# Mutating a minibinder against a bacterial ASCH domain-containing protein

Target, a bacterial ASCH domain-containing protein: MVSIARLPFLHGRSSVLVYNDRSAILSSFWKLVIMSQYPEKTCSIDRLIRHPKLIETAKSGVKTQQRRDGVYAWPGEVFELDGTAFVVTDLQRERLGDMTDEHAKAEGYPNLESYRALILSMHPGMTWEPEHLVWVHSFKIKQDD

Starting minibinder: QPERRYLDDPPLAADFIEALKSKKTRAEKRAAIRELAERDPALYAYLSPNPEFRRLAAALERQ

Predicted structure:
Amino acid sequence: MVSIARLPFLHGRSSVLVYNDRSAILSSFWKLVIMSQYPEKTCSIDRLIRHPKLIETAKSGVKTQQRRDGVYAWPGEVFELDGTAFVVTDLQRERLGDMTDEHAKAEGYPNLESYRALILSMHPGMTWEPEHLVWVHSFKIKQDD
Amino acid sequence: QPERRYLDDPPLAADFIEALKSKKTRAEKRAAIRELAERDPALYAYLSPNPEFRRLAAALERQ
């Protein structure tokens, strides 16, 4: 049985523990390599999706992505929304200028214009900057095997 | 060149502003803002620069 390594020490901390055997040396090196793969989180995974309508669209399978200015989760992490378990499948940095209607639908919005309109309405005076990079958390309902 | 924070909680913030506007009394509005600041300080911080939220909060302080 081969399990994909979930890193039990990945709580957004970089730490090296010194041990008195050979396996501890290799484990410490592997931990450093894995921790360099993704940036540190800036917020808890519990805050990734909080709006009730977006939670319902995630539970229906329509919403599969959540964009944030920072990292809330790493691929492989599990989270729960109103009793339904999800797994984070990918984390990518994307330009706002590259968003399409399909990305907006993956966010749980009807189209890109409605997504943009909400964000701009909350930030008067802001322009939609196409070069602005955001973190895209992809996820799916967790399947029990 | 600070990062913009406009993707944090826009729909929750919008819903809070609408809920605040729909409350019937100033006491209810003050209580809602106080509860937000206590229970969700990150959403409160996200709302604090919003012009409509600031206008509503300022109107409650004048009385």
């Amino acid at each position: 049985m081969v399990s994909i390594a979930r890193l039990p020490f990945l709580h957004g901390r970089s730490s090296v523990l010194v041990y008195n055997d050979r396996s501890a040396i290799l484990s410490s090196f592997w931990k450093l390599v894995i921790m360099s793969q993704y940036p540190e989180k800036t917020c808890s995974i519990d805050r990734l999706i909080r709006h009730p309508k977006l939670i319902e669209t995630a539970k229906s399978g329509v919403k599969t992505q959540q964009r944030r200015d920072g990292v809330y989760a790493w691929p492989g992490e599990v989270f729960e929304l109103d009793g339904t378990a999800f797994v984070v499948t990918d984390l990518q940095r994307e330009r706002l200028g590259d968003m399409t209607d399909e990305h907006a639908k993956a966010e749980g919005y009807p189209n890109l214009e409605s997504y943009r309109a909400l964000i701009l309405s909350m930030h008067p005076g802001m322009t939609w900057e196409p070069e602005h990079l955001v973190w895209v958390h992809s996820f799916k309902i967790k399947q029990d095997d | 060149q600070p990062e913009r924070r406009y993707l944090d909680d826009p729909p929750l913030a919008a819903d809070f502003i609408e809920a605040l506007k729909s409350k019937k009394t100033r006491a209810e509005k003050r209580a809602a803002i106080r509860e937000l600041a206590e229970r969700d300080p990150a959403l409160y911080a996200y709302l604090s620069p919003n012009p409509e939220f600031r206008r509503l909060a300022a109107a409650l302080e004048r009385q």

Nothing here is measured in a lab: every structure is predicted, and each outcome reflects a computed assessment of the interface.

## E18→Y and Y46→F

The first candidate carries E18→Y and Y46→F, and the modelled interaction gets much weaker. In the starting design, our template, E18 has no lasting target contact, while Y46 in the third helix lies against the target's H123 and hydrogen-bonds to it. Phenylalanine keeps the ring but lacks the hydroxyl. The candidate cannot be placed reliably on the target, so the cause remains uncertain.

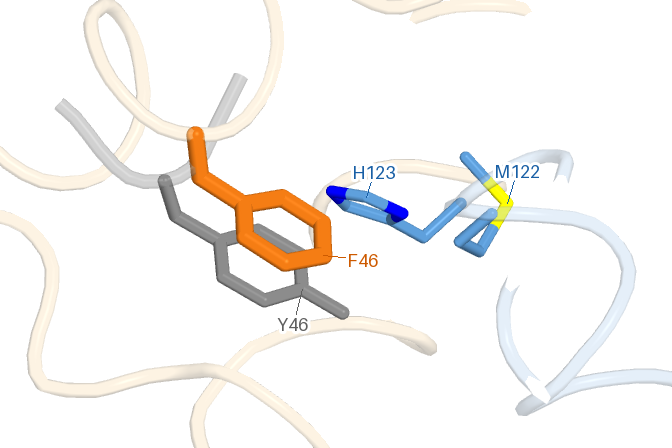
Y46→F beside target M122 and H123, with the old side chain in gray, the new one in orange and target residues in blue. In every panel, a dashed line is a polar contact in that particular model; the text goes by what most predictions agree on, which may be fewer bonds.

## D15→T, Y46→F and P49→Y

Combining D15→T, Y46→F and P49→Y also weakens the modelled interaction sharply. D15, in the first helix, hydrogen-bonds to target H51, whereas the loop residue P49 has no regular partner. Threonine is uncharged and less comfortable in a helix, but without a dependable pose its effect cannot be separated from the others.

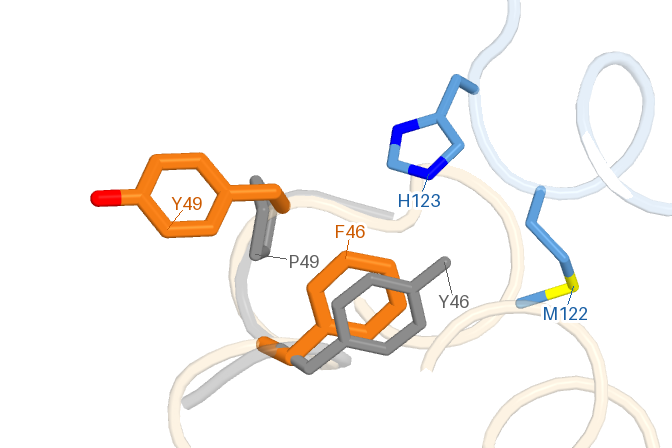
Y46→F and P49→Y, overlaid on the template's pose near target M122 and H123.

## P11→E and L47→Q

With P11→E and L47→Q, the modelled interaction is far weaker. The template's P11 rests on target H51 and L118, and its L47 only grazes M122. Both mutations replace nonpolar side chains with polar ones, and a charge beside L118 may be costly, though the predicted placement is too uncertain to tell.

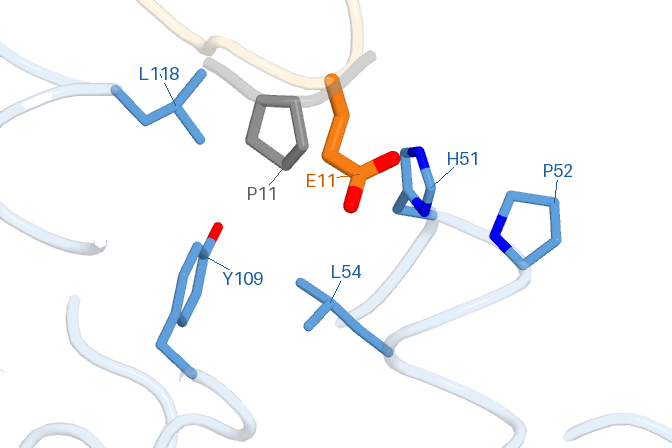
P11→E, overlaid on the template's pose among target H51, P52, L54, Y109 and L118.

## Y6→P and P10→A

Y6→P together with P10→A brings a large drop in the modelled interaction. Y6, at the start of the first helix, nestles among target L96, I119, H123, M126 and H132, and its backbone bonds to D69. P10 lies on L118 and I119. Both replacements are smaller and offer less surface, and no convincing arrangement emerges.

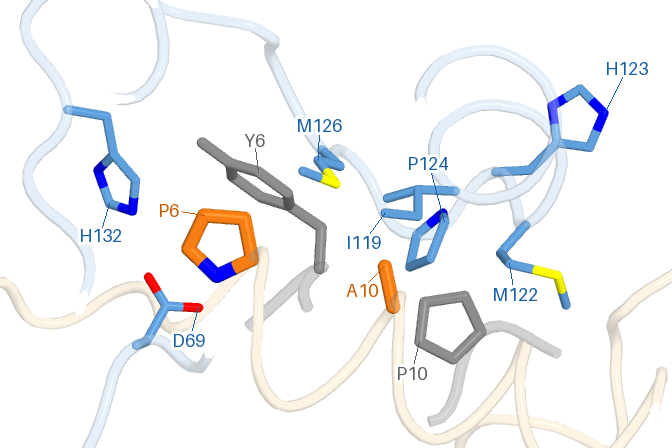
Y6→P and P10→A with target D69, I119, M122, H123, P124, M126 and H132.

## Y6→R, L7→A and P51→L

This candidate introduces Y6→R, L7→A and P51→L, leaving the modelled interaction much weaker. Besides Y6, it alters L7, which sits against target R67, R68, D69, I119 and V134, and the binder's P51, which touches target P124. Alanine cannot fill leucine's space, a plausible cost, but the complex is too poorly defined to confirm it.

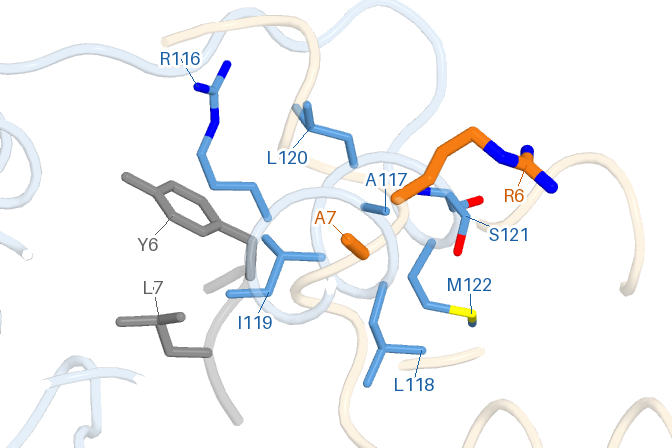
Y6→R and L7→A, overlaid on the template's pose with target residues R116 through M122.

## R5→G, L12→D and Y46→F

The modelled interaction falls steeply with R5→G, L12→D and Y46→F. In the template, R5 only brushes target D69 and H123, while L12 leans on target R50 and H51. The mutations loosen a loop, add a negative charge and remove a hydroxyl. No trustworthy pose shows which matters.

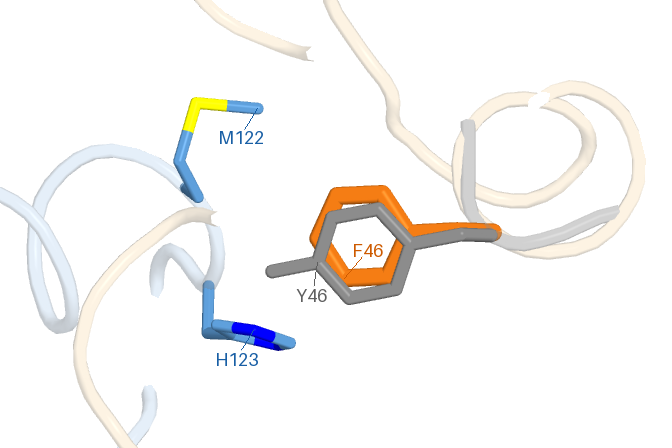
Y46→F, overlaid on the template's pose beside target M122 and H123.

## D8→E and Y46→R

Pairing D8→E with Y46→R makes the modelled interaction far weaker. D8 bonds through its backbone to target R68 and sits near the similarly charged D69. Glutamate lengthens that acidic side chain, while arginine replaces the ring against target H123 with a flexible cation. Either might disturb the fit, but the new contacts are unresolved.

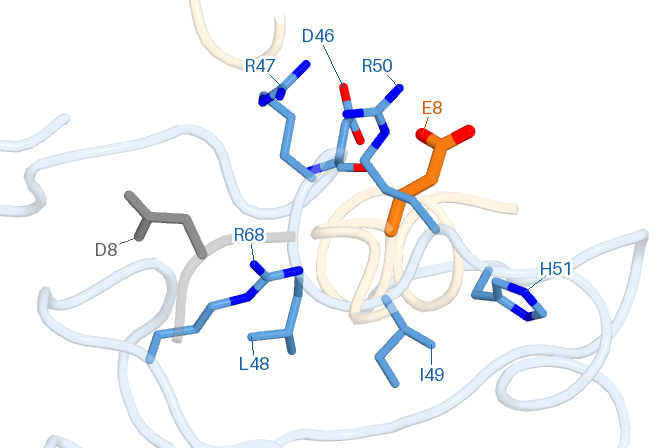
D8→E, overlaid on the template's pose near target residues D46 through H51 and R68.

## Y6→P, P10→A and P49→Y

Here Y6→P and P10→A are joined by P49→Y, and the modelled interaction is weaker than the template's. The binder again gives up side-chain bulk around target I119. The decline is milder than with the pair alone, but neither candidate docks convincingly, so this says little about tyrosine at 49.

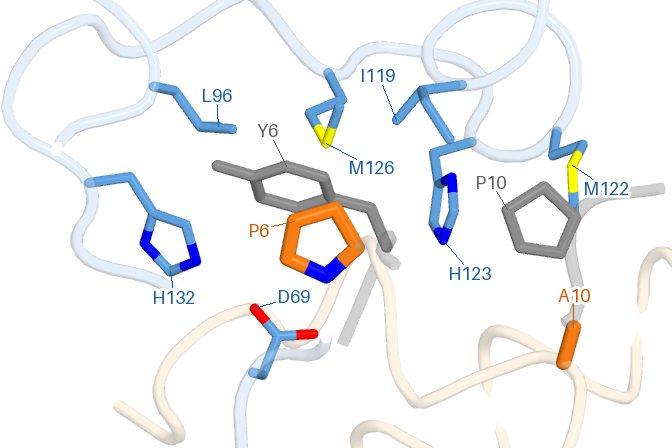
Y6→P and P10→A with target D69, L96, I119, M122, H123, M126 and H132.

## L7→W, P10→W and L12→E

L7→W, P10→W and L12→E weaken the modelled interaction considerably. L7 and P10 both contact target I119, so two tryptophans may crowd that surface. Glutamate also replaces the leucine lying on target R50 and H51. Crowding is only an inference, since the binder finds no well-supported position.

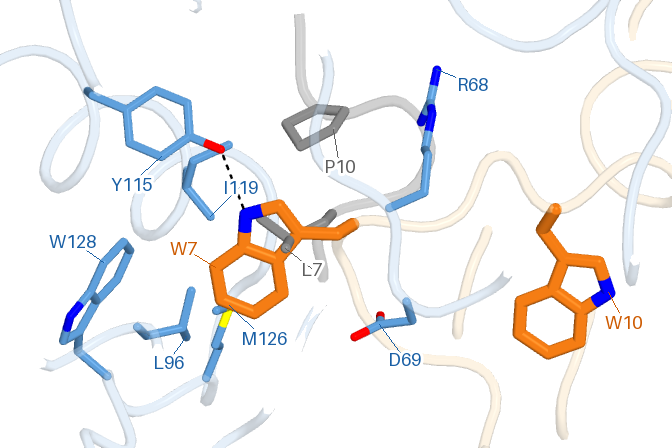
L7→W and P10→W with target R68, D69, L96, Y115, I119, M126 and W128.

## Y6→P, P11→H and L12→D

With Y6→P, P11→H and L12→D, the modelled interaction gets much stronger, and this candidate becomes the template.

The binder shifts on the target. P6 touches only D69 and H132, a smaller patch than the tyrosine covered. H11 leaves proline's site on H51 and L118 to lie against Y115 and I119, hydrogen-bonding to Y115. Histidine suits such a spot because it offers both a flat ring and polar nitrogens. D12 trades leucine's packing for salt bridges with target R47 and R68.

The binder's D8 also gains a salt bridge to R68 and a backbone bond to D69. Meanwhile, D9 loses its bridges to target R50 and R68, and L7 its backbone bond to R68. Y6→P and L12→D each appeared in weaker candidates, so the benefit probably depends on the combination and its new pose.

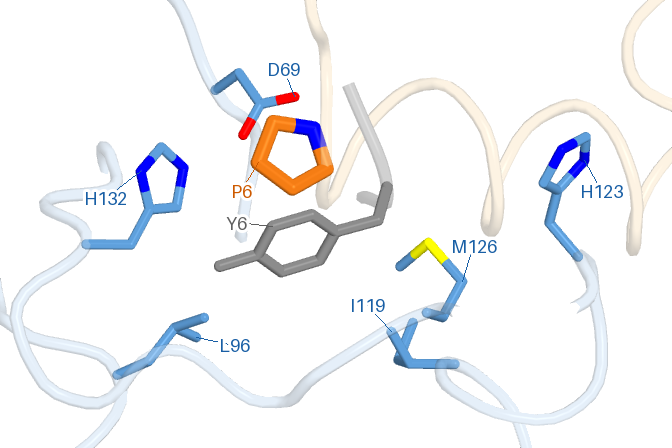
Y6→P with target D69, L96, I119, H123, M126 and H132.

## D12→L, A13→E and A27→G

On the new template, D12→L, A13→E and A27→G produce a much weaker modelled interaction. Leucine cannot keep D12's salt bridges to target R47 and R68, and glutamate puts a charge where A13 meets the nonpolar M122. A27 has no stable target contact, though glycine could loosen the second helix. With the pose uncertain, all three remain possible causes.

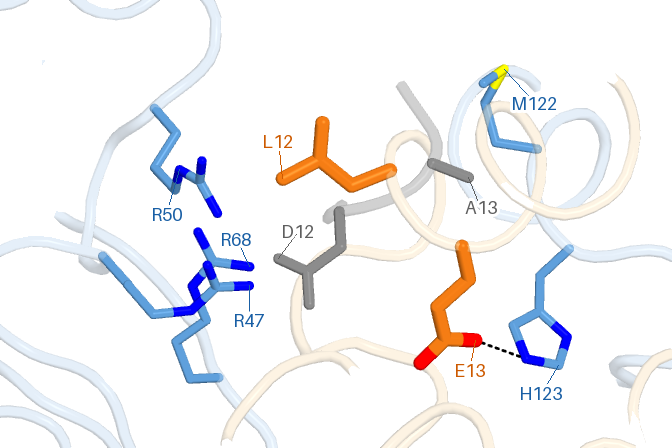
D12→L and A13→E with target R47, R50, R68, M122 and H123.

## P10→A and Y46→F

The modelled interaction gets far stronger with P10→A and Y46→F, and both are carried forward in a new template.

P10 lay on target I119 and M122, and A10 keeps only I119. F46 still rests on H123 but gives up the tyrosine's contact with M122 and its backbone bond to H123. Elsewhere, H11 gains a hydrogen bond to target Q66, I17 reaches M122, and P6 exchanges D69 for M126. The binder's P49 leaves H123 and P124.

Alanine favors helices and may let the first helix settle better, though neither mutation is tested alone. Both appeared in weaker candidates on the starting design, which suggests that their value depends on the surrounding sequence.

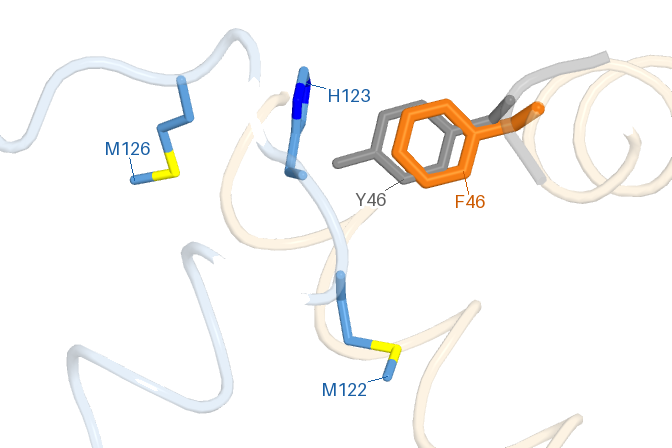
Y46→F beside target M122, H123 and M126.

## R5→G, A13→L and A14→M

Adding R5→G, A13→L and A14→M leaves the modelled interaction far weaker. G5 retains little of arginine's contact with target D69. L13 and M14 stay on M122, as the alanines did, and M14 also reaches L118. P6 and D9 gain contact with H123, but D8 no longer packs against R68, and H11 loses its packing on Y115 and its bond to the R67 backbone. The larger side chains may lever the helix away from these partners.

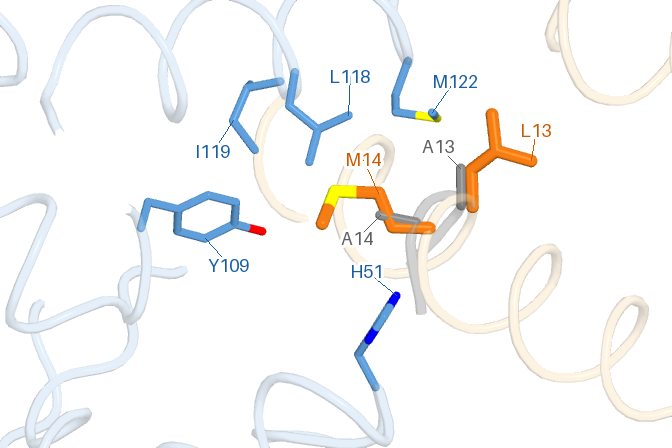
A14→M and A13→L with target H51, Y109, L118, I119 and M122.

## D8→S, E18→R and F46→V

A large loss in the modelled interaction follows D8→S, E18→R and F46→V. Serine still hydrogen-bonds to target D69 and Y72, but cannot form D8's salt bridge to R68. R18 stays on target H51 while losing E18's bridge to K53. V46 leaves H123 and merely skims M122, and H11 loses its bond to the R67 backbone. Poorer charge pairing and the missing ring probably outweigh any relief from removing an acid beside D69.

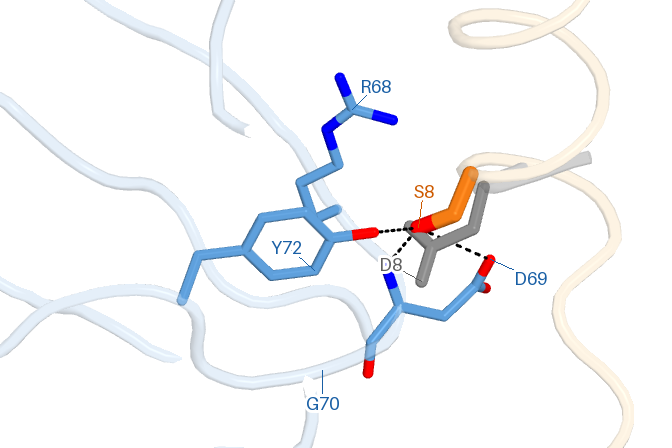
D8→S with target R68, D69, G70 and Y72.

## E3→P and E18→Y

E3→P with E18→Y gives a weaker modelled interaction. Proline loses the hydrogen bond and packing that E3, in the opening loop, had with target H123. Y18 spreads over K53, L54, Y109 and P110 and bonds to the G108 backbone, but forfeits the salt bridge to K53. D8's bridge to R68 disappears too. The added surface apparently fails to repay these polar losses.

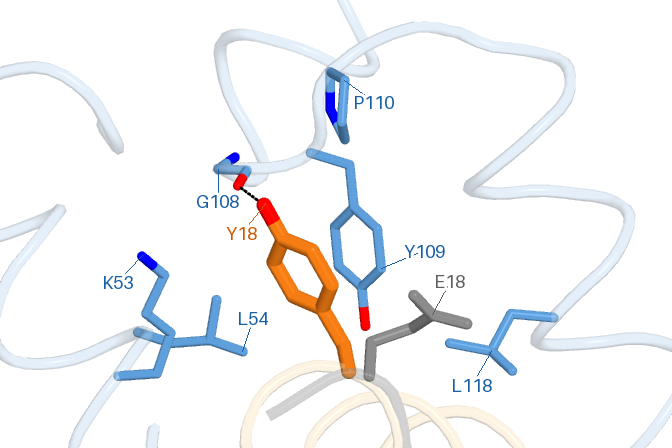
E18→Y with target K53, L54, G108, Y109, P110 and L118, the old binder overlaid on the new pose.

## A13→L and E18→Y

When A13→L accompanies E18→Y, the modelled interaction gets much weaker. L13 touches target M122, as alanine did, while Y18 lies on H51, P52 and K53 without a salt bridge. The binder's N50 gains a bond to the M122 backbone, but H11 loses its bonds to Q66 and R67, and D15 its bridge to R68. Both candidates with L13 disturb H11, hinting that bulk here displaces the helix.

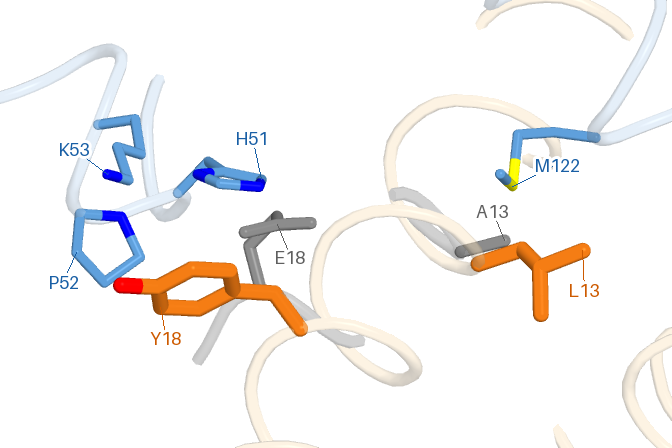
E18→Y and A13→L with target H51, P52, K53 and M122.

## What this target wants from a binder

The best design carries Y6→P, P10→A, P11→H, L12→D and Y46→F. Its interface is confidently predicted, and its modelled interaction is far stronger than the starting design's.

Final sequence: QPERRPLDDAHDAADFIEALKSKKTRAEKRAAIRELAERDPALYAFLSPNPEFRRLAAALERQ

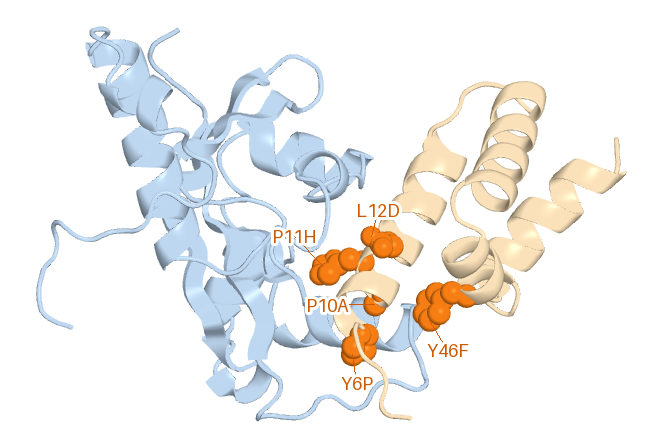
The final complex, with the target in pale blue, the binder in pale orange and side chains that differ from the start as orange spheres.

The predictions favor an interface carried by the binder's first helix, with acids facing the target's basic residues: D8 and D15 at R68, D12 at R47 and R68, and E18 at K53. Outside that helix, D40 also pairs with R47. At position 11 they favor a polar ring, with histidine bonding to target Q66, Y115 and the R67 backbone.

The nonpolar contacts appear to suit modest side chains: P6 on target M126 and H132, L7 on I119 and V134, A10 on I119, and A13, A14 and I17 on M122. Target H123 is met by the aromatic F46 and the polar E3.

The predictions argue against removing those acids, adding bulk at 7, 10, 13 or 14, or giving up the ring at 46. Because every candidate combines mutations, these preferences are inferences, and a mutation that fares poorly on one template can be part of a gain on another.